The target is a GGDEF domain-containing protein from Streptomycetaceae.

Target sequence: MNDRDRREITVVRKNGFKAINDRFGHTAGGQVVITLAHRLQQWATAHRGVATRLGGDEFATLVHLPRHTAERELTALRAHMNRPVPHQDQLLPFTVSIGAAHTTDLPSHNYSALLHAADVAMYRVKTSAEAFPHLATADDATLTPVNGRRAGRPGTHTPGRVL

Starting minibinder: MKEEVFEKFDEKVVERIKKILKKSKNLNEALTLLKKSKGKFSPKEFAKAQLVIAFIYIEEEEEEE

Here is the predicted structure of the unmutated complex.
């Protein structure tokens, strides 16, 4: 109810990156990435935000989103992103992993903390094979980045692709 | 303190972003100026700049409402 700060970062990663190219040719992965970028941009714009590609098969948004709608909107985003991609008379199947962090759920509201927490949440979805996008908790905000060097001991900064 | 200090933006990139913000009245203007200067950023820097600019302006728009 008293949710005044409504900024949300979403991190999206395409699952099965290697498998798509192996099955459908080396250009198929590129087509999927391009299409996913466009789909994510559509969603972000509808929520007064921006979408960008972090690199490889990872993307991020920053959007305006009331907290009470967050789970519903992320479910819709997953469905939108997961639609098959047309390529050379085929429909390329794939799925995405989605994690998000909303400012009302975290003790720190700065950009870096939100992005880190969303990335951790996305990684949890990827490793758990969950169908539902994950909203980061305060615990996620304190965890070492999934690509960081220090597992199990927080507080050490590491160079990373997303931060 | 801020993790950004150690990992994220080169000082010249911060200066470029600050110049864009000073010249801009809203998110659309800021993103337009950023796009015009895209060649002055690495792809990763450009992506992060888009997010930081949006982060700043979305809060301001909410306060106006």
């Amino acid at each position: 109810m008293n949710d005044r700060d409504r900024r949300e970062i979403t991190v999206v990663r395409k699952n099965g990156f290697k498998a798509i190219n192996d099955r459908f040719g080396h250009t198929a992965g590129g087509q999927v990435v391009i299409t996913l970028a466009h789909r994510l941009q559509q969603w972000a714009t509808a929520h007064r935000g921006v979408a960008t590609r972090l690199g490889g098969d990872e993307f991020a948004t920053l959007v305006h989103l009331p907290r009470h709608t967050a789970e519903r909107e992320l479910t819709a985003l997953r469905a939108h992103m997961n639609r098959p991609v047309p390529h050379q008379d085929q429909l390329l199947p794939f799925t995405v992993s989605i994690g998000a962090a909303h400012t009302t759920d975290l003790p720190s509201h700065n950009y870096s903390a939100l992005l880190h927490a969303a990335d951790v949440a996305m990684y949890r979805v990827k490793t758990s094979a969950e169908a539902f996008p994950h909203l980061a908790t305060a615990d996620d905000a304190t965890l070492t980045p999934v690509n960081g060097r220090r597992a199990g001991r927080p507080g050490t900064h590491t160079p990373g692709r997303v931060l | 303190m801020k993790e950004e200090v150690f990992e994220k933006f080169d000082e010249k990139v911060v200066e470029r972003i600050k110049k864009i913000l000073k010249k801009s009245k809203n998110l659309n203007e800021a993103l337009t100026l950023l796009k015009k200067s895209k060649g002055k950023f690495s792809p990763k820097e450009f992506a992060k700049a888009q997010l930081v600019i949006a982060f700043i302006y979305i809060e301001e728009e909410e306060e106006e409402e």

All structures and binding outcomes here are computed from modelled interfaces, and none is measured.

After I58V and E59D, the binder is predicted to hold the target about as tightly as the starting design, which remains the incumbent. In the binder's fourth helix, I58 lies against target R7, L62, V63 and H64, and E59 forms a salt bridge with R7. The shorter replacements only graze target R4. Binder L51 gains target L62 and the negative charge at 59 survives, which may offset the losses.

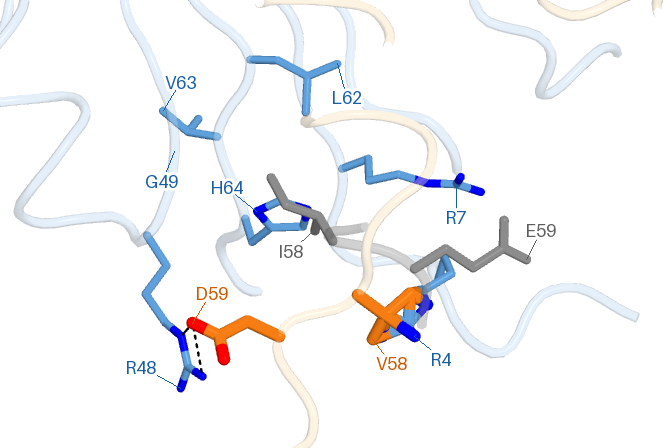
I58V and E59D near target R4, R7, L62 and H64, with old side chains gray, new ones orange and target residues blue. The close-ups each come from a single predicted structure, whose polar contacts are dashed; some don't hold up in repeat predictions, and the text doesn't count them.

The paired F55W and I58M change seems to help predicted binding, and it becomes the incumbent. Tryptophan keeps the phenylalanine's packing against target R7, L62, N110, Y111 and L114 and adds T103 and H109, although a backbone hydrogen bond to R7 disappears. Methionine keeps the isoleucine's partners. The broader ring plausibly covers more of this partly hydrophobic surface, but the two substitutions cannot be credited separately.

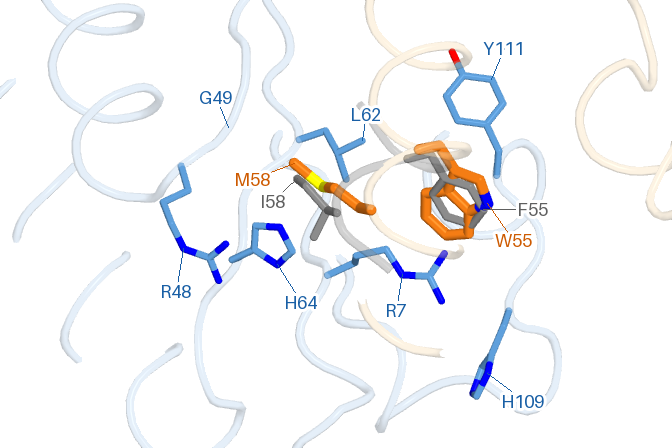
F55W and I58M beside target R7, L62, H64, H109 and Y111.

The W55I and E62K variant is predicted to leave the binder far less able to bind, and it is discarded. The complex has no reliable modelled arrangement, so new contacts cannot be described. The pair removes the large ring and puts a positive charge where binder E62 formed a salt bridge with target R7. Either could be damaging.

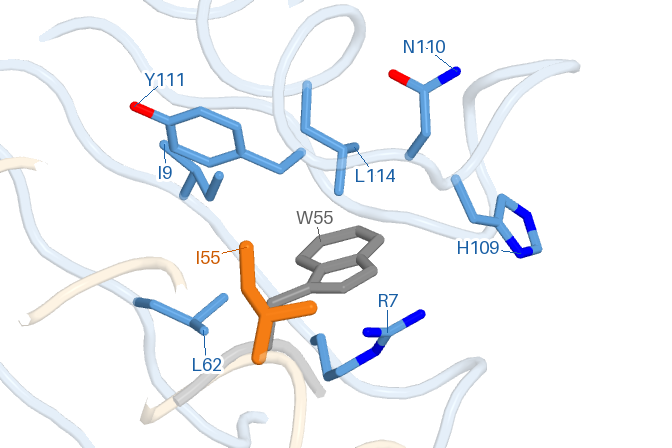
W55I with target R7, L62, Y111 and L114.

With W55M alone, predicted binding goes down, and tryptophan stays. Methionine still reaches target R7, L62 and Y111 but gives up T103, H109, N110 and L114. Binder V5 and L51 also lose target Y111, while binder K48 gains it. A slim, flexible chain apparently cannot fill the space the flat ring occupies.

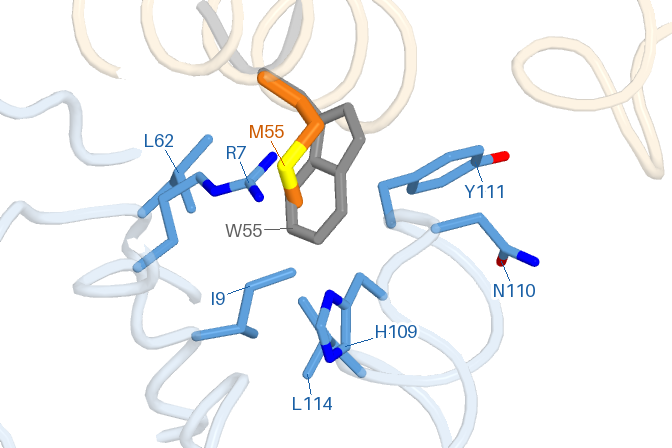
W55M among target R7, L62, H109, Y111 and L114.

Together, E59F and E65Q amount to a predicted downgrade, and the incumbent stands. Phenylalanine merely brushes target R7, where glutamate formed a salt bridge, and glutamine at the binder's C-terminus gives up another with target R6. Binder E62 also stops packing against R7, and binder V5 leaves target Y111. This trial alone cannot apportion the cost.

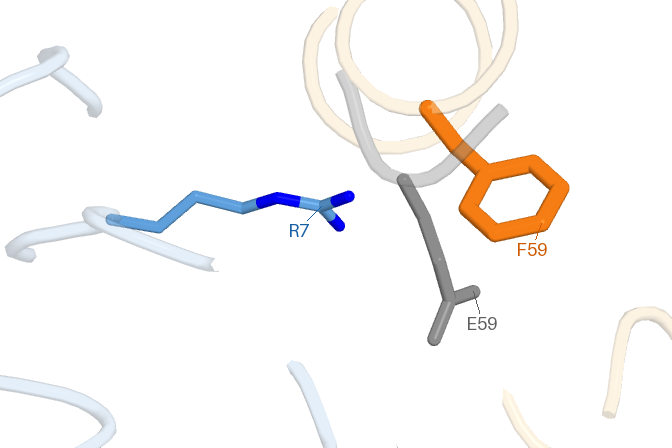
E59F next to target R7.

Relative to the incumbent, V5I and K44L give an equivalent binder in the prediction and are not retained. Position 5, in the binder's first helix, rests on target Y111 with either side chain. Leucine at 44, in the fourth helix, settles against target L54, which lysine hardly reached, yet this extra hydrophobic contact brings no evident benefit.

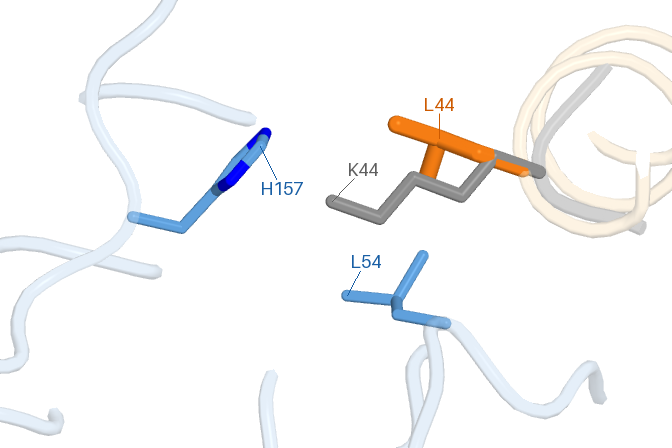
K44L with target L54 and H157.

After M1D, the binder is expected to hold on about as tightly as the incumbent, which is kept. Neither residue makes lasting contact with the target from the binder's N-terminus, so the added charge probably has nothing to act on.

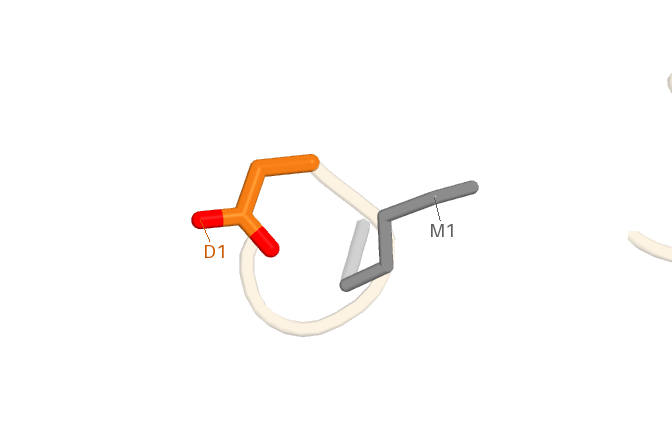
M1D, with the old binder laid onto the new pose and no target residue close enough to draw.

The E7D change seems to do nothing for predicted binding and is dropped. In the binder's first helix, glutamate skims target N110 and S112, and aspartate skims only S112. Shortening so marginal a side chain appears to cost little.

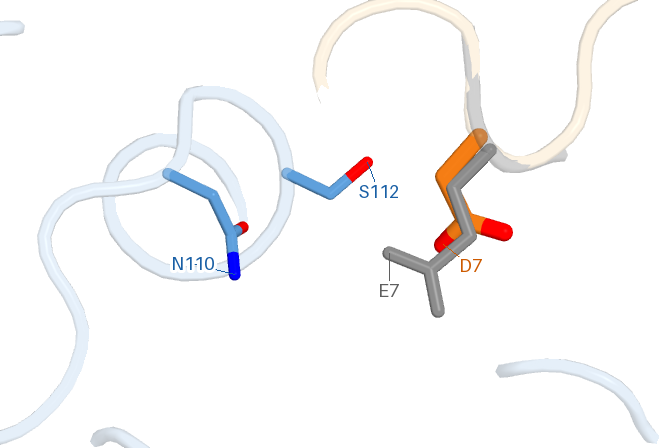
E7D near target N110 and S112.

The E59M and E63M variant is predicted to be less able to bind, and it is set aside. Methionine at 59 trades the salt bridge with target R7 for a glancing touch, position 63 loses its faint contact with target R4, and binder V5 again leaves target Y111. Removing charge beside these arginines is a likely cause, with position 59 the stronger suspect because it had more to lose.

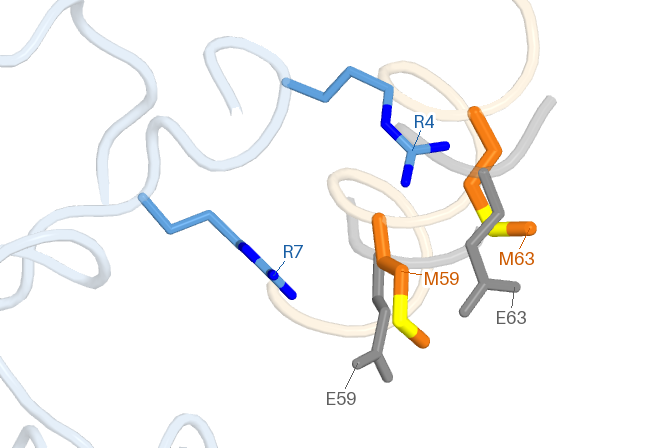
E59M and E63M with target R4 and R7.

With E65V, predicted binding stays put, as does the incumbent. The binder's terminal glutamate forms a salt bridge with target R6, whereas valine finds no stable partner. That bridge seems dispensable, perhaps because it lies on a mobile, exposed end.

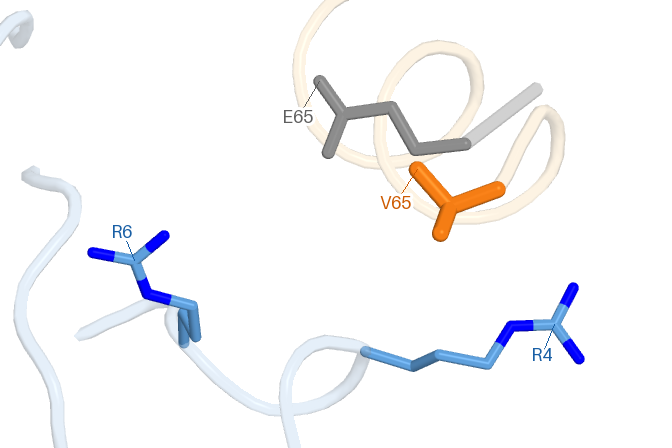
E65V near target R4 and R6.

On its own, E65Q counts as a predicted upgrade and joins the incumbent. Like valine, glutamine loses the bridge to target R6 and makes no persistent contact in this model, so the contacts do not explain the gain. The result does point to E59F as the harmful half of the earlier pair.

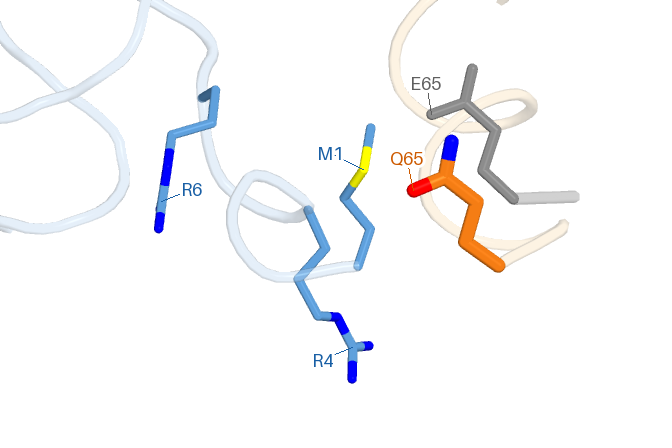
E65Q with target M1, R4 and R6.

Relative to this incumbent, A47G yields an equivalent binder by prediction and is not adopted. Alanine in the fourth helix sits against target T52 and L54, while glycine only grazes T52 and R53. Meanwhile binder E4 gains packing on target Y111 and hydrogen bonds to the backbone of Y111 and S112, which may compensate for the missing methyl group.

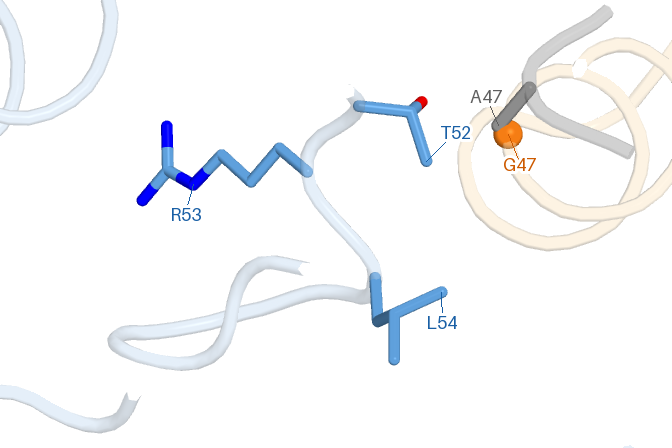
A47G beside target T52, R53 and L54.

After E59N, the binder is predicted to grip the target more loosely than the incumbent, so glutamate stays. Asparagine still lies against target R7 but cannot form a salt bridge. Binder E62 loses its own bridge and packing there, though W55 gains a backbone hydrogen bond to R7. Every variant with a neutral residue at 59 has fared worse, while the one with aspartate held level, suggesting that negative charge matters more than one particular contact.

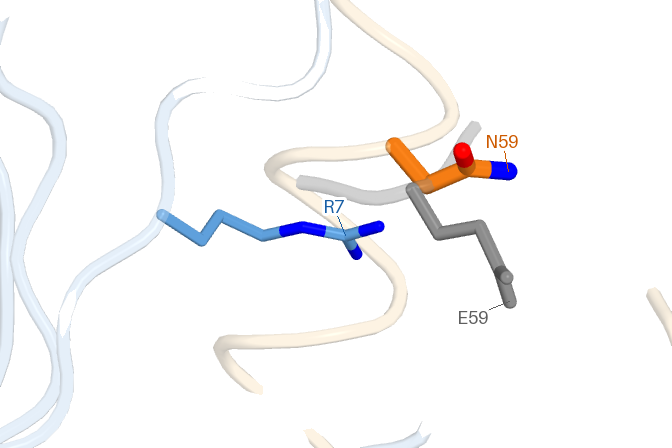
E59N beside target R7.

The K48R change seems to help predicted binding and is carried forward. Lysine and arginine alike barely reach target Y111 from the fourth helix. The visible difference lies at binder E4, which gains hydrogen bonds to the backbone of target Y111 and S112 and a further one to S112. The benefit may be indirect, although similar backbone bonds accompanied A47G without a net gain.

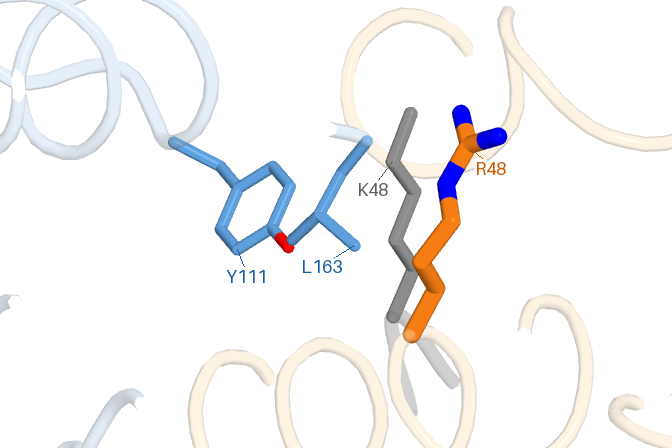
K48R with target Y111 and L163.

The E7S and Q50K variant is predicted to be just as able to bind, and the incumbent is unchanged. Binder position 7 still only skims target S112. Lysine at 50 exchanges glutamine's hydrogen bond to target T52 for one to the backbone of target A51 and lies along target V50 and T52, while binder A54 loses target L62. These exchanges appear to balance.

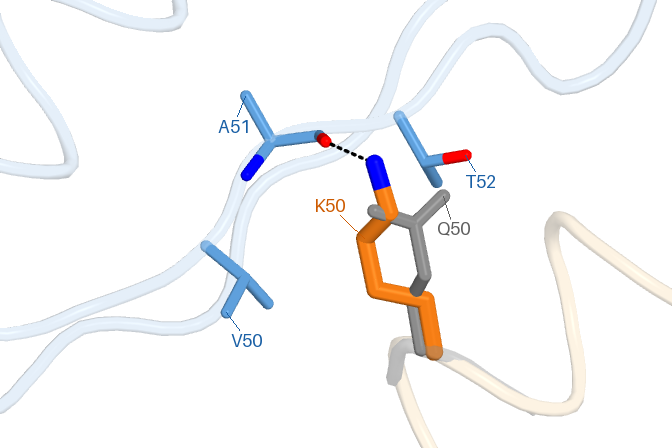
Q50K with target V50, A51 and T52.

With L51F, predicted binding falls steeply, and leucine is retained. In the middle of the interface, leucine contacts target T52, A60 and Y111. Phenylalanine keeps the first two and adds V50, T61 and L62, but loses Y111, and binder E4 loses its hydrogen bonds to target Y111 and S112. The bulkier ring probably shifts the binder's seating, so touching more residues need not mean a better fit.

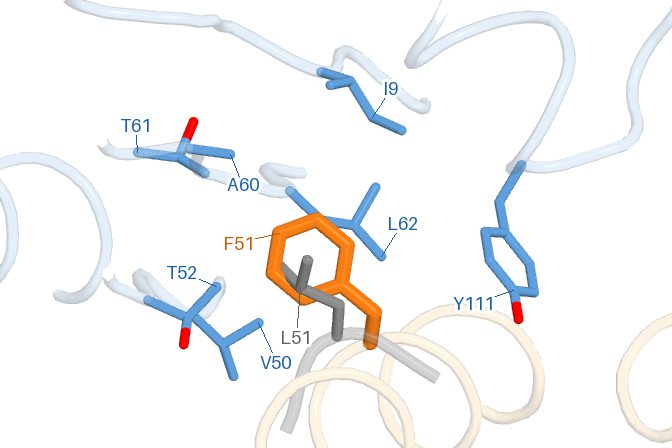
L51F among target V50, T52, A60, L62 and Y111.

Taken alone, E7S is a neutral substitution for predicted binding and is not kept. Serine, like glutamate, scarcely reaches target S112. A new backbone hydrogen bond between binder Q65 and target R4 makes no evident difference.

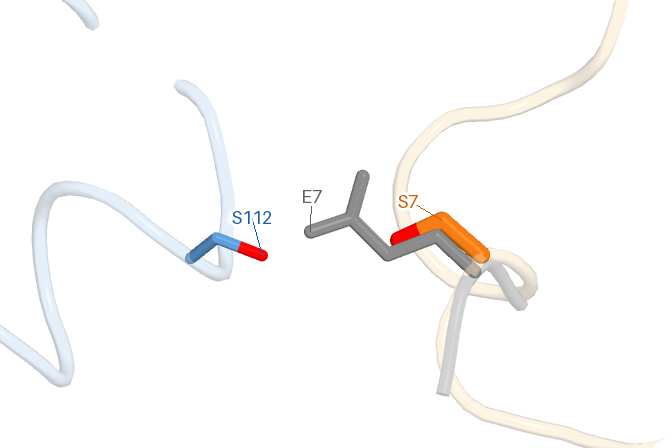
E7S near target S112.

Relative to the incumbent, E7S with E60Q again gives an equivalent binder in the prediction, and neither is adopted. Position 7 keeps its slight contact with target S112, and binder position 60 has no lasting partner as either residue. Binder E61 loses a hydrogen bond to target H64, apparently at little cost.

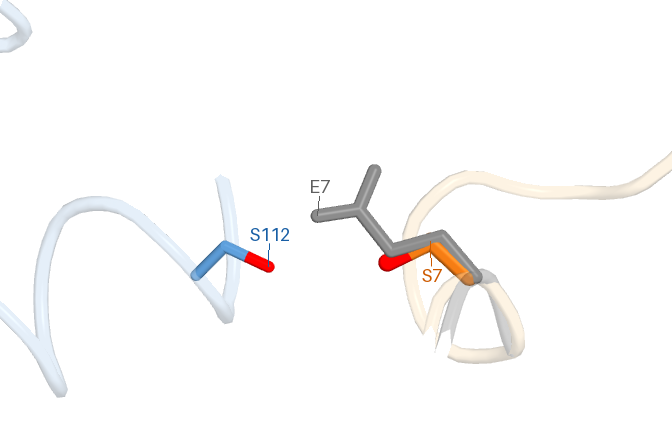
E7S, from the pairing with E60Q, beside target S112.

The best design overall carries K48R, F55W, I58M and E65Q. It is predicted to bind far better than the starting design, with a confidently modelled interface.

Final sequence: MKEEVFEKFDEKVVERIKKILKKSKNLNEALTLLKKSKGKFSPKEFARAQLVIAWIYMEEEEEEQ

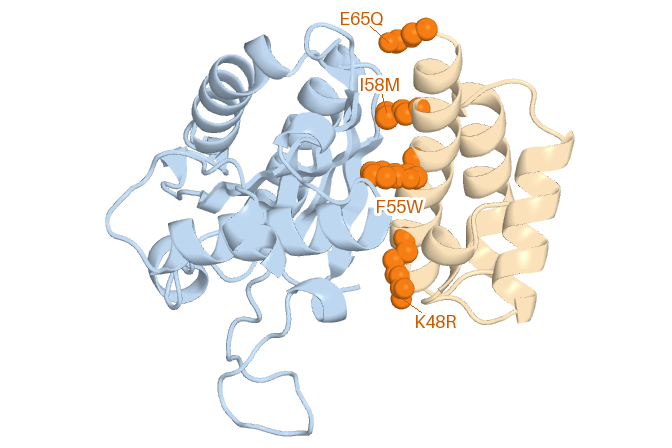
The final complex, with the target pale blue, the binder pale orange and side chains that differ from the start as orange spheres.

The predictions favor a binder that lays a helix across the target's strands with closely fitted hydrophobic side chains. Position 55 suits a broad aromatic ring, best tryptophan among those tried, spanning target R7, L62, Y111 and L114. Position 51 suits leucine against target T52, A60 and Y111. Methionine at 58 covers target L62, V63 and H64, though its own contribution is not isolated.

Around this core, the models favor acidic residues facing target R7, most clearly at binder position 59 and probably at 62. They also favor arginine at 48 and glutamine at 65, for less certain reasons, and the best design has binder E4 hydrogen-bonded to target Y111 and S112. Binder positions 1, 5, 7, 44, 47, 50 and 60 tolerate the substitutions tried. The changes the predictions advise against are replacing the ring at 55 with an aliphatic chain, enlarging 51 to phenylalanine, and removing the negative charge beside target R7.